Scientist: The target is a heterokaryon incompatibility domain-containing protein from Hortaea werneckii: MRLINTETLEMHEFLPADIPRYAILSHRWQEEEVSFKQYTKRHKYPEIQQLKGFAKIEQFCRIARERQMEWAWIDTCCIDSRSSAELSEAINSMWRWYKNADGCYIYLCDVHMQDDFSKVLAQVERSEWFTRGWTLQELIAPRYRVFFTSRWAEIGSIKSKPGFAYEEIGEDLSGVMEDLEERLSGPGVQYFLEVFRAEGEGQDDQKT

The starting nanobody, numbered sequentially along its chain, is: EVQLVESGGGLVQAGGSLRLSCVASGIDVNLNNMAWYRQPPGNERDWVATIFLGRPSYADSVKGRFTVSRDNAKNTLYLQMNSLEPEDTATYYCWDVDDFIWGQGTLVTVSS

Folding the sequences together gives this model.
């Protein structure tokens, strides 16, 4: 597993037995995302550090370090897609990597902090982050999730109930769904909850 | 050495379709992160679509109308453009995200 040091921004590869505690990013992919090869070349080509995706990596690492996390994982730059073996391993391991993270930091680029917190929650409910196909895995697999605004202000967090473990997408995820329903409502969130319930209820149904 | 050659541009009426091709050499299109950008006349280059880690993403202005795809046998990146509008008029560029290589571009003109 390849991780970024949150202080130095240097990458290090860890064997499975040696994987340290790490923060994991959940984000909507935008233009100018930074690939593994771009990240490794960032000192030779300084224009890479001007990419919007690079600023996102820097801010995520800063926030993670402020929370005592030495290591960070980001699906864009931590996976070398040019290695077909590594890409296949990464795809098959993503559920486990989100599950085993110390925290999943959910970055909402379309949400802004304001004095009226109910308006902040209304923005979260409309966020495009909830409409991604990968959102279900990235929301459900972690034991601890924290949501951030576009400026990296904390909106709130969701912790898995004690003794509850997520194996795969299934019925045991009701605790997370109840917490989501209690904290959030709106068309985008309701659509996501409907998809999640259908997949959970229809795990024996090949059509869902 | 990486080289990218775009083709398939031309004149098309509004509501029409075009498919752009980007033939690559020196890389494997199926393993590289690849993108399409466009430059409207007299304007800055705009992002259109990306295949990143095998997953497509699109600018909001083209979502639902444009589709990016790849052909392994031909080492070619495609941009299928449907429901074309005059605002889609631009020079379209293929971009190798990983190697920072641009193609030469292909002109698309959409008449009203």
């Amino acid at each position: 597993m390849r991780l970024i040091n949150t202080e130095t921004l240097e990458m290090h590869e860890f064997l499975p037995a040696d994987i340290p505690r790490y923060a994991i990013l959940s984000h909507r992919w935008q233009e100018e995302e930074v690939s593994f090869k771009q990240y490794t070349k960032r000192h030779k080509y300084p224009e890479i550090q001007q990419l919007k995706g690079f600023a996102k990596i820097e801010q995520f690492c800063r926030i993670a370090r402020e929370r005592q996390m030495e290591w960070a994982w980001i699906d864009t730059c931590c996976i070398d897609s040019r290695s077909s073996a590594e890409l296949s391993e990464a795809i098959n391991s993503m559920w486990r990597w989100y599950k085993n993270a110390d925290g999943c930091y959910i970055y909402l680029c379309d949400v802004h902090m304001q004095d009226d917190f109910s308006k902040v929650l209304a923005q979260v409910e409309r966020s495009e982050w909830f409409t991604r196909g990968w959102t279900l895995q990235e929301l459900i697999a972690p034991r601890y999730r924290v949501f951030f605004t576009s400026r990296w202000a904390e909106i709130g967090s969701i912790k898995s109930k004690p003794g509850f473990a997520y194996e795969e997408i299934g019925e045991d995820l009701s605790g997370v769904m109840e917490d989501l329903e209690e904290r959030l409502s709106g068309p985008g969130v309701q659509y996501f909850l409907e998809v999640f319930r259908a997949e959970g209820e229809g795990q024996d149904d090949q059509k869902t | 050495e990486v080289q990218l050659v775009e083709s398939g541009g031309g004149l098309v009426q509004a509501g029409g379709s075009l498919r752009l091709s980007c033939v690559a050499s020196g890389i494997d299109v199926n393993l590289n992160n690849m993108a399409w950008y466009r430059q409207p006349p007299g304007n800055e280059r705009d992002w259109v679509a990306t295949i990143f880690l095998g997953r497509p993403s699109y600018a909001d202005s083209v979502k639902g109308r444009f589709t990016v795809s790849r052909d392994n046998a031909k080492n070619t990146l495609y941009l299928q453009m449907n429901s074309l509008e005059p605002e889609d008029t631009a020079t379209y560029y293929c971009w190798d995200v990983d190697d920072f290589i641009w193609g030469q571009g292909t002109l698309v003109t959409v008449s009203s």

Colleague: Both the target–binder structures and the binding outcomes are computed predictions, not measurements.

Scientist: The first trial is F100I in the binder's CDR3, where Phe100 rests against the target's Gln38 and Ile48. What happens?

Colleague: Predicted affinity is about the same, so the starting design remains the running best. Ile100 keeps both contacts and adds the target's Tyr45, suggesting that the aromatic ring is dispensable.

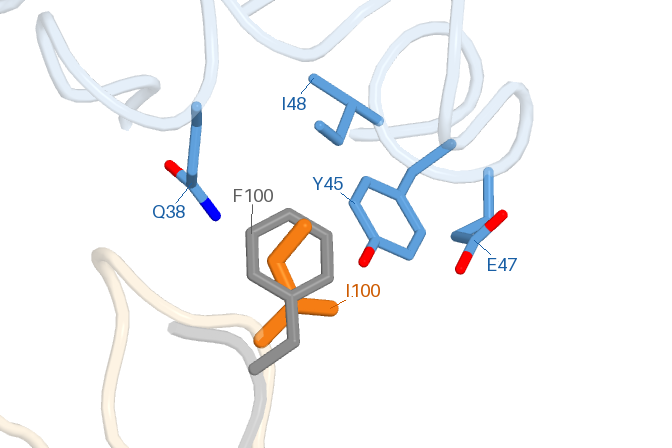
F100I, with the old side chain gray, the new one orange, and target Gln38, Tyr45, Glu47 and Ile48 blue. Each close-up shows one of several predicted models, with close polar atoms joined by dashes; the text follows the consensus of the predictions, so the two can differ.

Scientist: The binder's neighboring Asp99 forms a salt bridge with target Lys37. What about D99T?

Colleague: That is expected to hurt. No reliable pose emerges, but neutral threonine cannot form a salt bridge, which probably explains the loss.

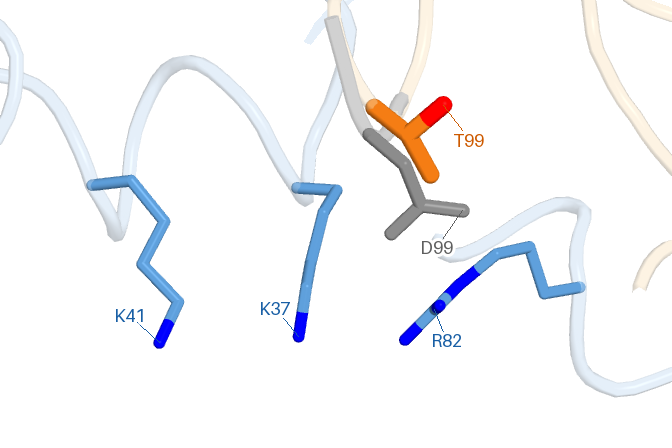
D99T beside target Lys37, Lys41 and Arg82.

Scientist: And D99Y, replacing that same bridging aspartate with a large ring?

Colleague: Predicted affinity is lower, and the placement is uncertain. With both small and large neutral residues falling short, the negative charge seems to matter.

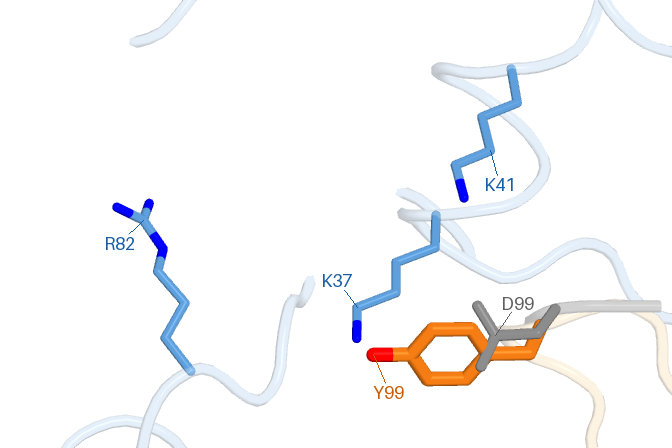
D99Y beside target Lys37, Lys41 and Arg82.

Scientist: Binder Asp98 hydrogen-bonds to target Ser35 and lies against Lys37. How does D98R fare?

Colleague: It is expected to hurt. The model cannot place this variant confidently, though a long, positive side chain plausibly loses the hydrogen bond and repels the lysine.

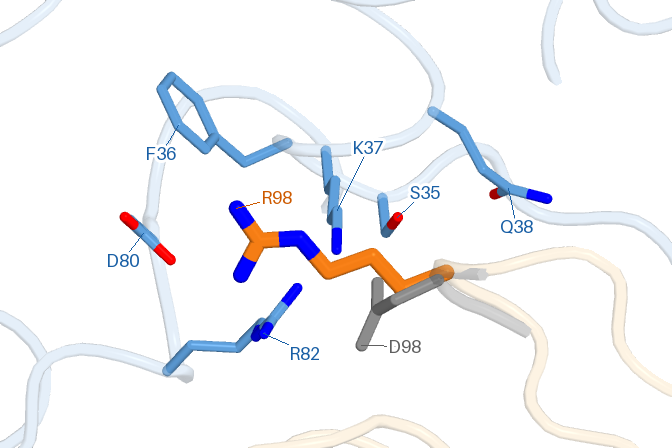
D98R laid onto the earlier design's pose, near target Ser35, Lys37, Gln38 and Arg82.

Scientist: Also in CDR3, Val97 makes a backbone hydrogen bond to target Gln38. What does V97I do?

Colleague: Predicted affinity is essentially unchanged, and valine stays. Ile97 makes the same backbone bond, and its extra carbon apparently gains nothing.

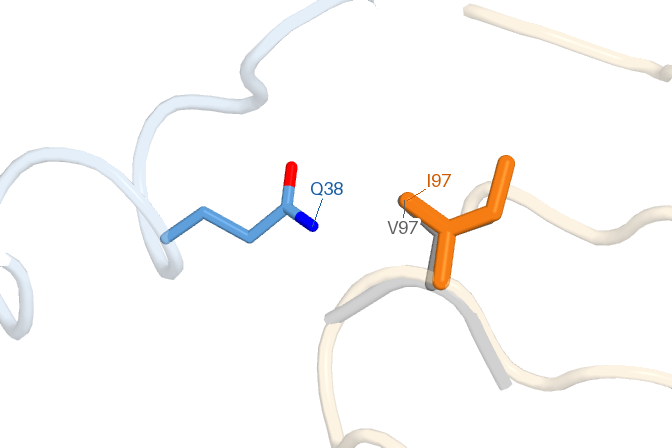
V97I beside target Gln38.

Scientist: What about F100L, at the phenylalanine touching the target's Gln38 and Ile48?

Colleague: This is expected to help, and it becomes the running best. Leu100 sits against the target's Gln38 and Tyr45, leaving Ile48. Isoleucine reaches Tyr45 too, so the contacts don't explain the gain; leucine's shape may simply fit better.

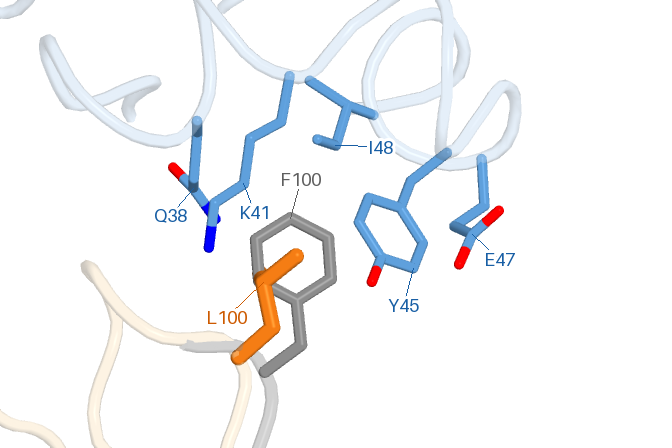
F100L among target Gln38, Lys41, Tyr45, Glu47 and Ile48.

Scientist: With Leu100 in place, CDR2's Phe52 contacts the target's Trp29, Glu33, Ser35 and Thr76. How does F52I compare?

Colleague: Predicted affinity drops, and the pose is unresolved. Isoleucine is still hydrophobic, but its branch next to the backbone may suit this spot poorly.

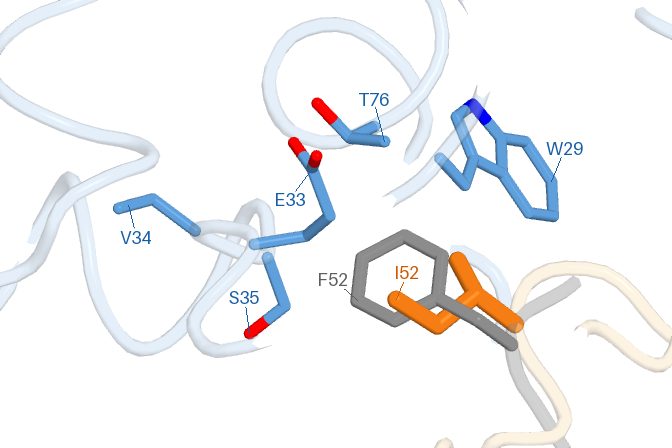
F52I near target Trp29, Glu33, Val34, Ser35 and Thr76.

Scientist: Would F52W do differently against those four target residues?

Colleague: It is also expected to hurt. There is no trustworthy structure to inspect, but the double ring may be too bulky for the space.

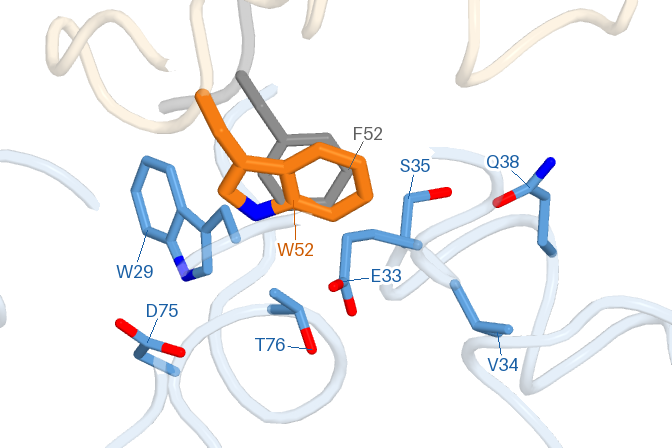
F52W near target Trp29, Glu33, Ser35, Asp75 and Thr76.

Scientist: And F52S, putting a small polar residue where the ring meets target Trp29?

Colleague: Predicted affinity is far lower, with no dependable pose. Serine presumably leaves a gap and forfeits the hydrophobic contact.

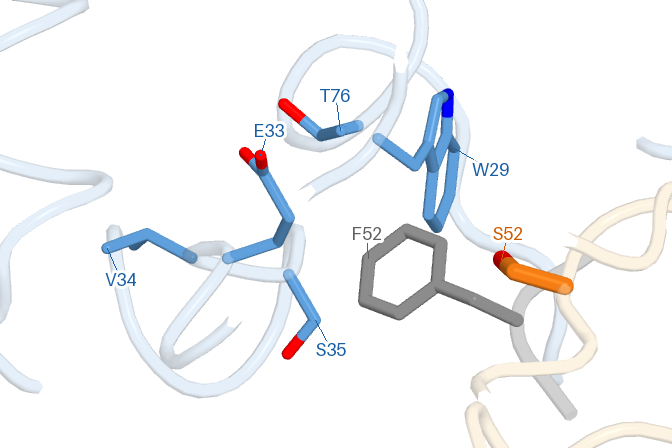
F52S near target Trp29, Glu33, Val34, Ser35 and Thr76.

Scientist: In CDR1, the binder's Asn33 hydrogen-bonds to target Ser81. What does N33Y do?

Colleague: It is expected to hurt badly. The binding geometry is uncertain, but tyrosine probably crowds a space that suits a compact amide.

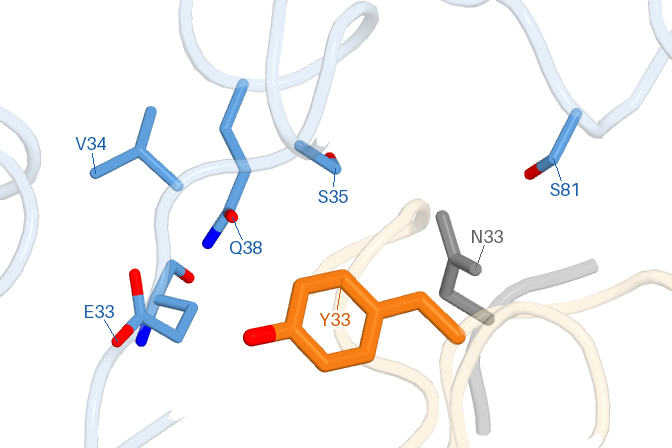
N33Y near target Glu33, Val34, Ser35, Gln38 and Ser81.

Scientist: Phe52's target neighbors include the acidic Glu33 as well as Trp29. How about F52R?

Colleague: Predicted affinity falls sharply, and the model settles on no clear arrangement. Burying a long, charged side chain likely costs more than any pairing with the glutamate could repay.

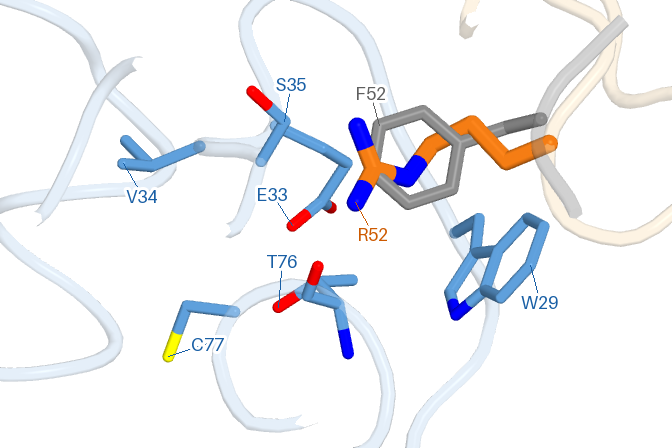
F52R near target Trp29, Glu33, Ser35, Thr76 and Cys77.

Scientist: In the running best, Val97 only grazes the target's Ser35 and Gln38. What happens with V97H?

Colleague: That substitution is expected to hurt. Without a credible pose, I can only suggest that histidine's rigid ring fits awkwardly here.

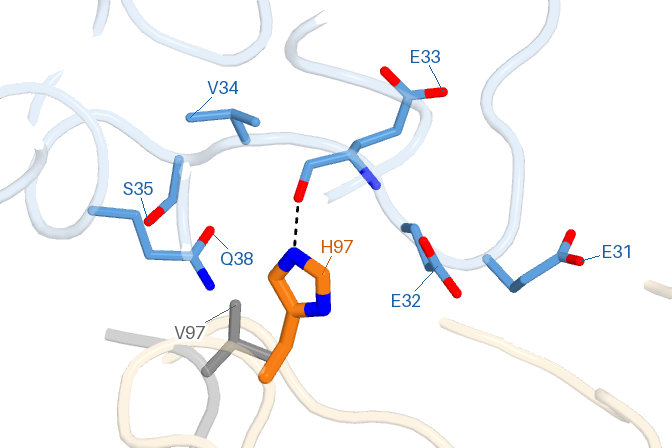
V97H near target Glu32, Glu33, Ser35 and Gln38.

Scientist: D98E keeps the charge of the aspartate that bonds to target Ser35 and touches Lys37. How does it fare?

Colleague: Predicted affinity is much lower, and the placement is doubtful. Charge alone seems insufficient: one extra methylene may push the carboxylate out of hydrogen-bonding position. Both replacements at 98 are longer than aspartate.

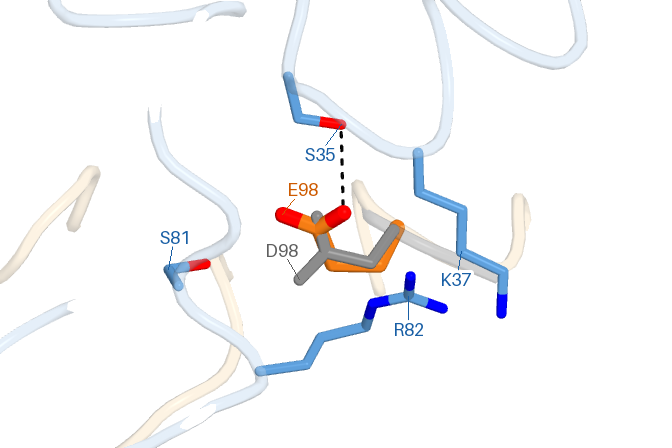
D98E beside target Ser35, Lys37, Ser81 and Arg82.

Scientist: What about N33R, at the binder asparagine bonded to target Ser81?

Colleague: It is expected to hurt severely, again with no reliable complex. Arginine can donate hydrogen bonds, but like tyrosine it is probably too large.

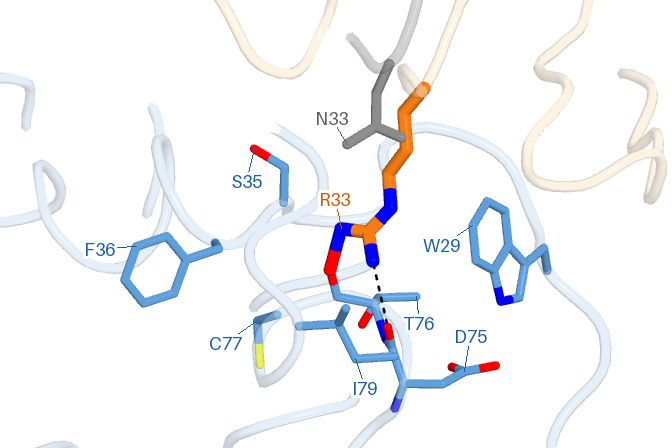
N33R near target Trp29, Ser35, Asp75, Thr76 and Ile79.

Scientist: And V97Q, replacing the valine that brushes the target's Ser35 and Gln38?

Colleague: Predicted affinity is higher, so Gln97 joins Leu100 in the running best. It lies against the target's Glu32 and Gln38 and hydrogen-bonds to the backbone of target Glu33. It also bonds to Gln38 through both a backbone and a side-chain interaction. A flexible amide seems able to reach polar partners that isoleucine cannot bond with and histidine may be too stiff to use.

The surroundings shift too. Binder Asn33 trades target Ser81 for the backbone of target Glu33, and Leu100 leaves Gln38. In the binder's framework, Tyr37 gains a hydrogen bond to target Glu31, and Trp47 meets target Gln30.

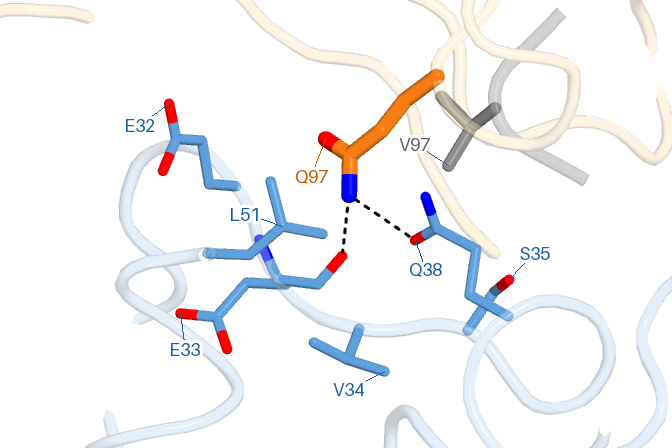
V97Q among target Glu32, Glu33, Val34, Ser35 and Gln38.

Scientist: Binder Phe52 now touches the target's Trp29, Ser35 and Thr76. What does F52D do?

Colleague: It is expected to hurt greatly. The pose is unclear, but a carboxylate pressed against tryptophan would likely lose its water with little compensation.

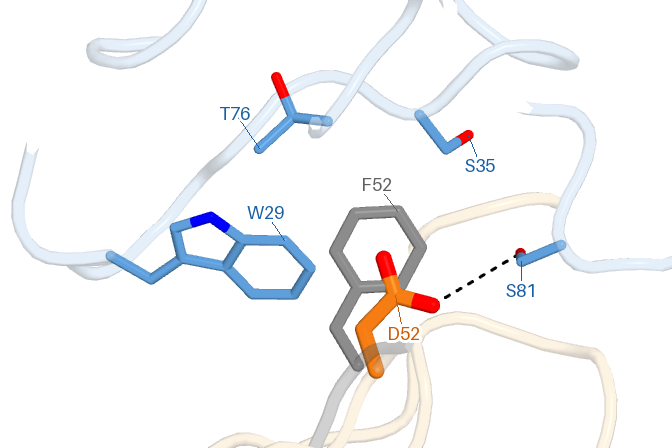
F52D near target Trp29, Ser35, Thr76 and Ser81.

Scientist: And F52L, against those same three target residues?

Colleague: Predicted affinity is far higher, making this the running best. Leu52 keeps Trp29 and Thr76 and lets go of Ser35, while binder Asp99 gains a salt bridge to target Lys41. Leucine is hydrophobic, smaller than phenylalanine and branched farther out than isoleucine, which may let the surfaces seat better. Isoleucine appears only in a design without Gln97, however, so that comparison is imperfect.

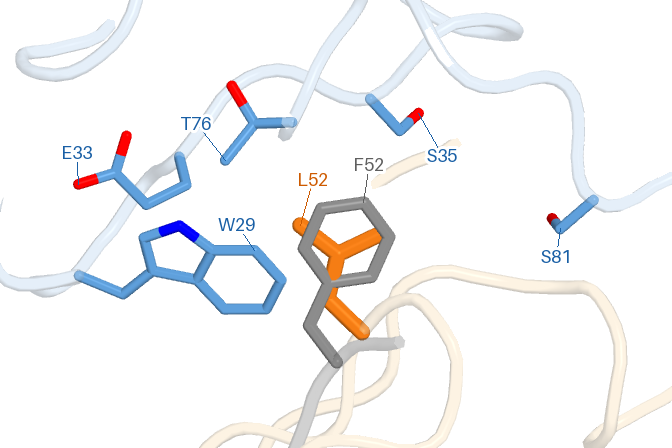
F52L near target Trp29, Glu33, Ser35, Thr76 and Ser81.

Scientist: Which design is best overall?

Colleague: The one carrying F52L/V97Q/F100L, with a confidently modeled interface and predicted affinity far above the starting design's. Its sequence is: EVQLVESGGGLVQAGGSLRLSCVASGIDVNLNNMAWYRQPPGNERDWVATILLGRPSYADSVKGRFTVSRDNAKNTLYLQMNSLEPEDTATYYCWDQDDLIWGQGTLVTVSS

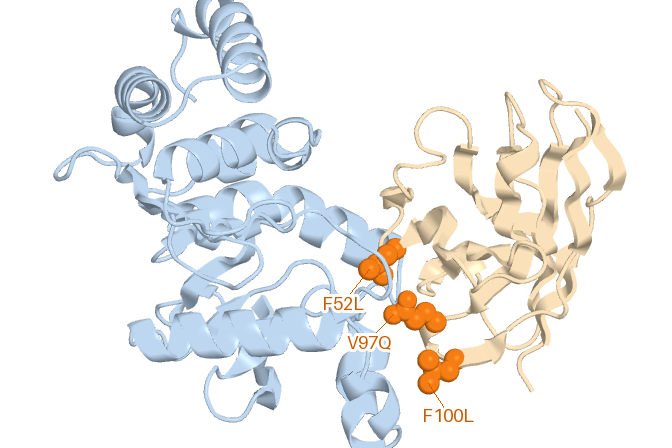
The whole final complex, with the target pale blue, the binder pale orange and the side chains that differ from the start as orange spheres.

Scientist: What does this target want from a binder?

Colleague: The predictions favor hydrophobic packing around the target's Trp29, with precisely sized polar residues nearby. Leucine suits binder position 52, against Trp29 and Thr76. Binder Leu53, Arg55 and Ser57 also touch that tryptophan, though no trial varies them.

In CDR3, the predictions favor glutamine at 97 to hydrogen-bond with the target's Glu33 backbone and Gln38. They favor aspartate at 98 for target Ser35, and a negative charge at 99 for the target's lysines, with Lys41 the final partner. Leucine is preferred at 100, where it ends up against target Glu47. In CDR1, the compact Asn33 is worth keeping for its hydrogen bond.

The substitutions to avoid, by these predictions, are polar, charged, oversized or beta-branched residues at 52, bulky ones at 33, histidine at 97, longer side chains at 98, and neutral ones at 99.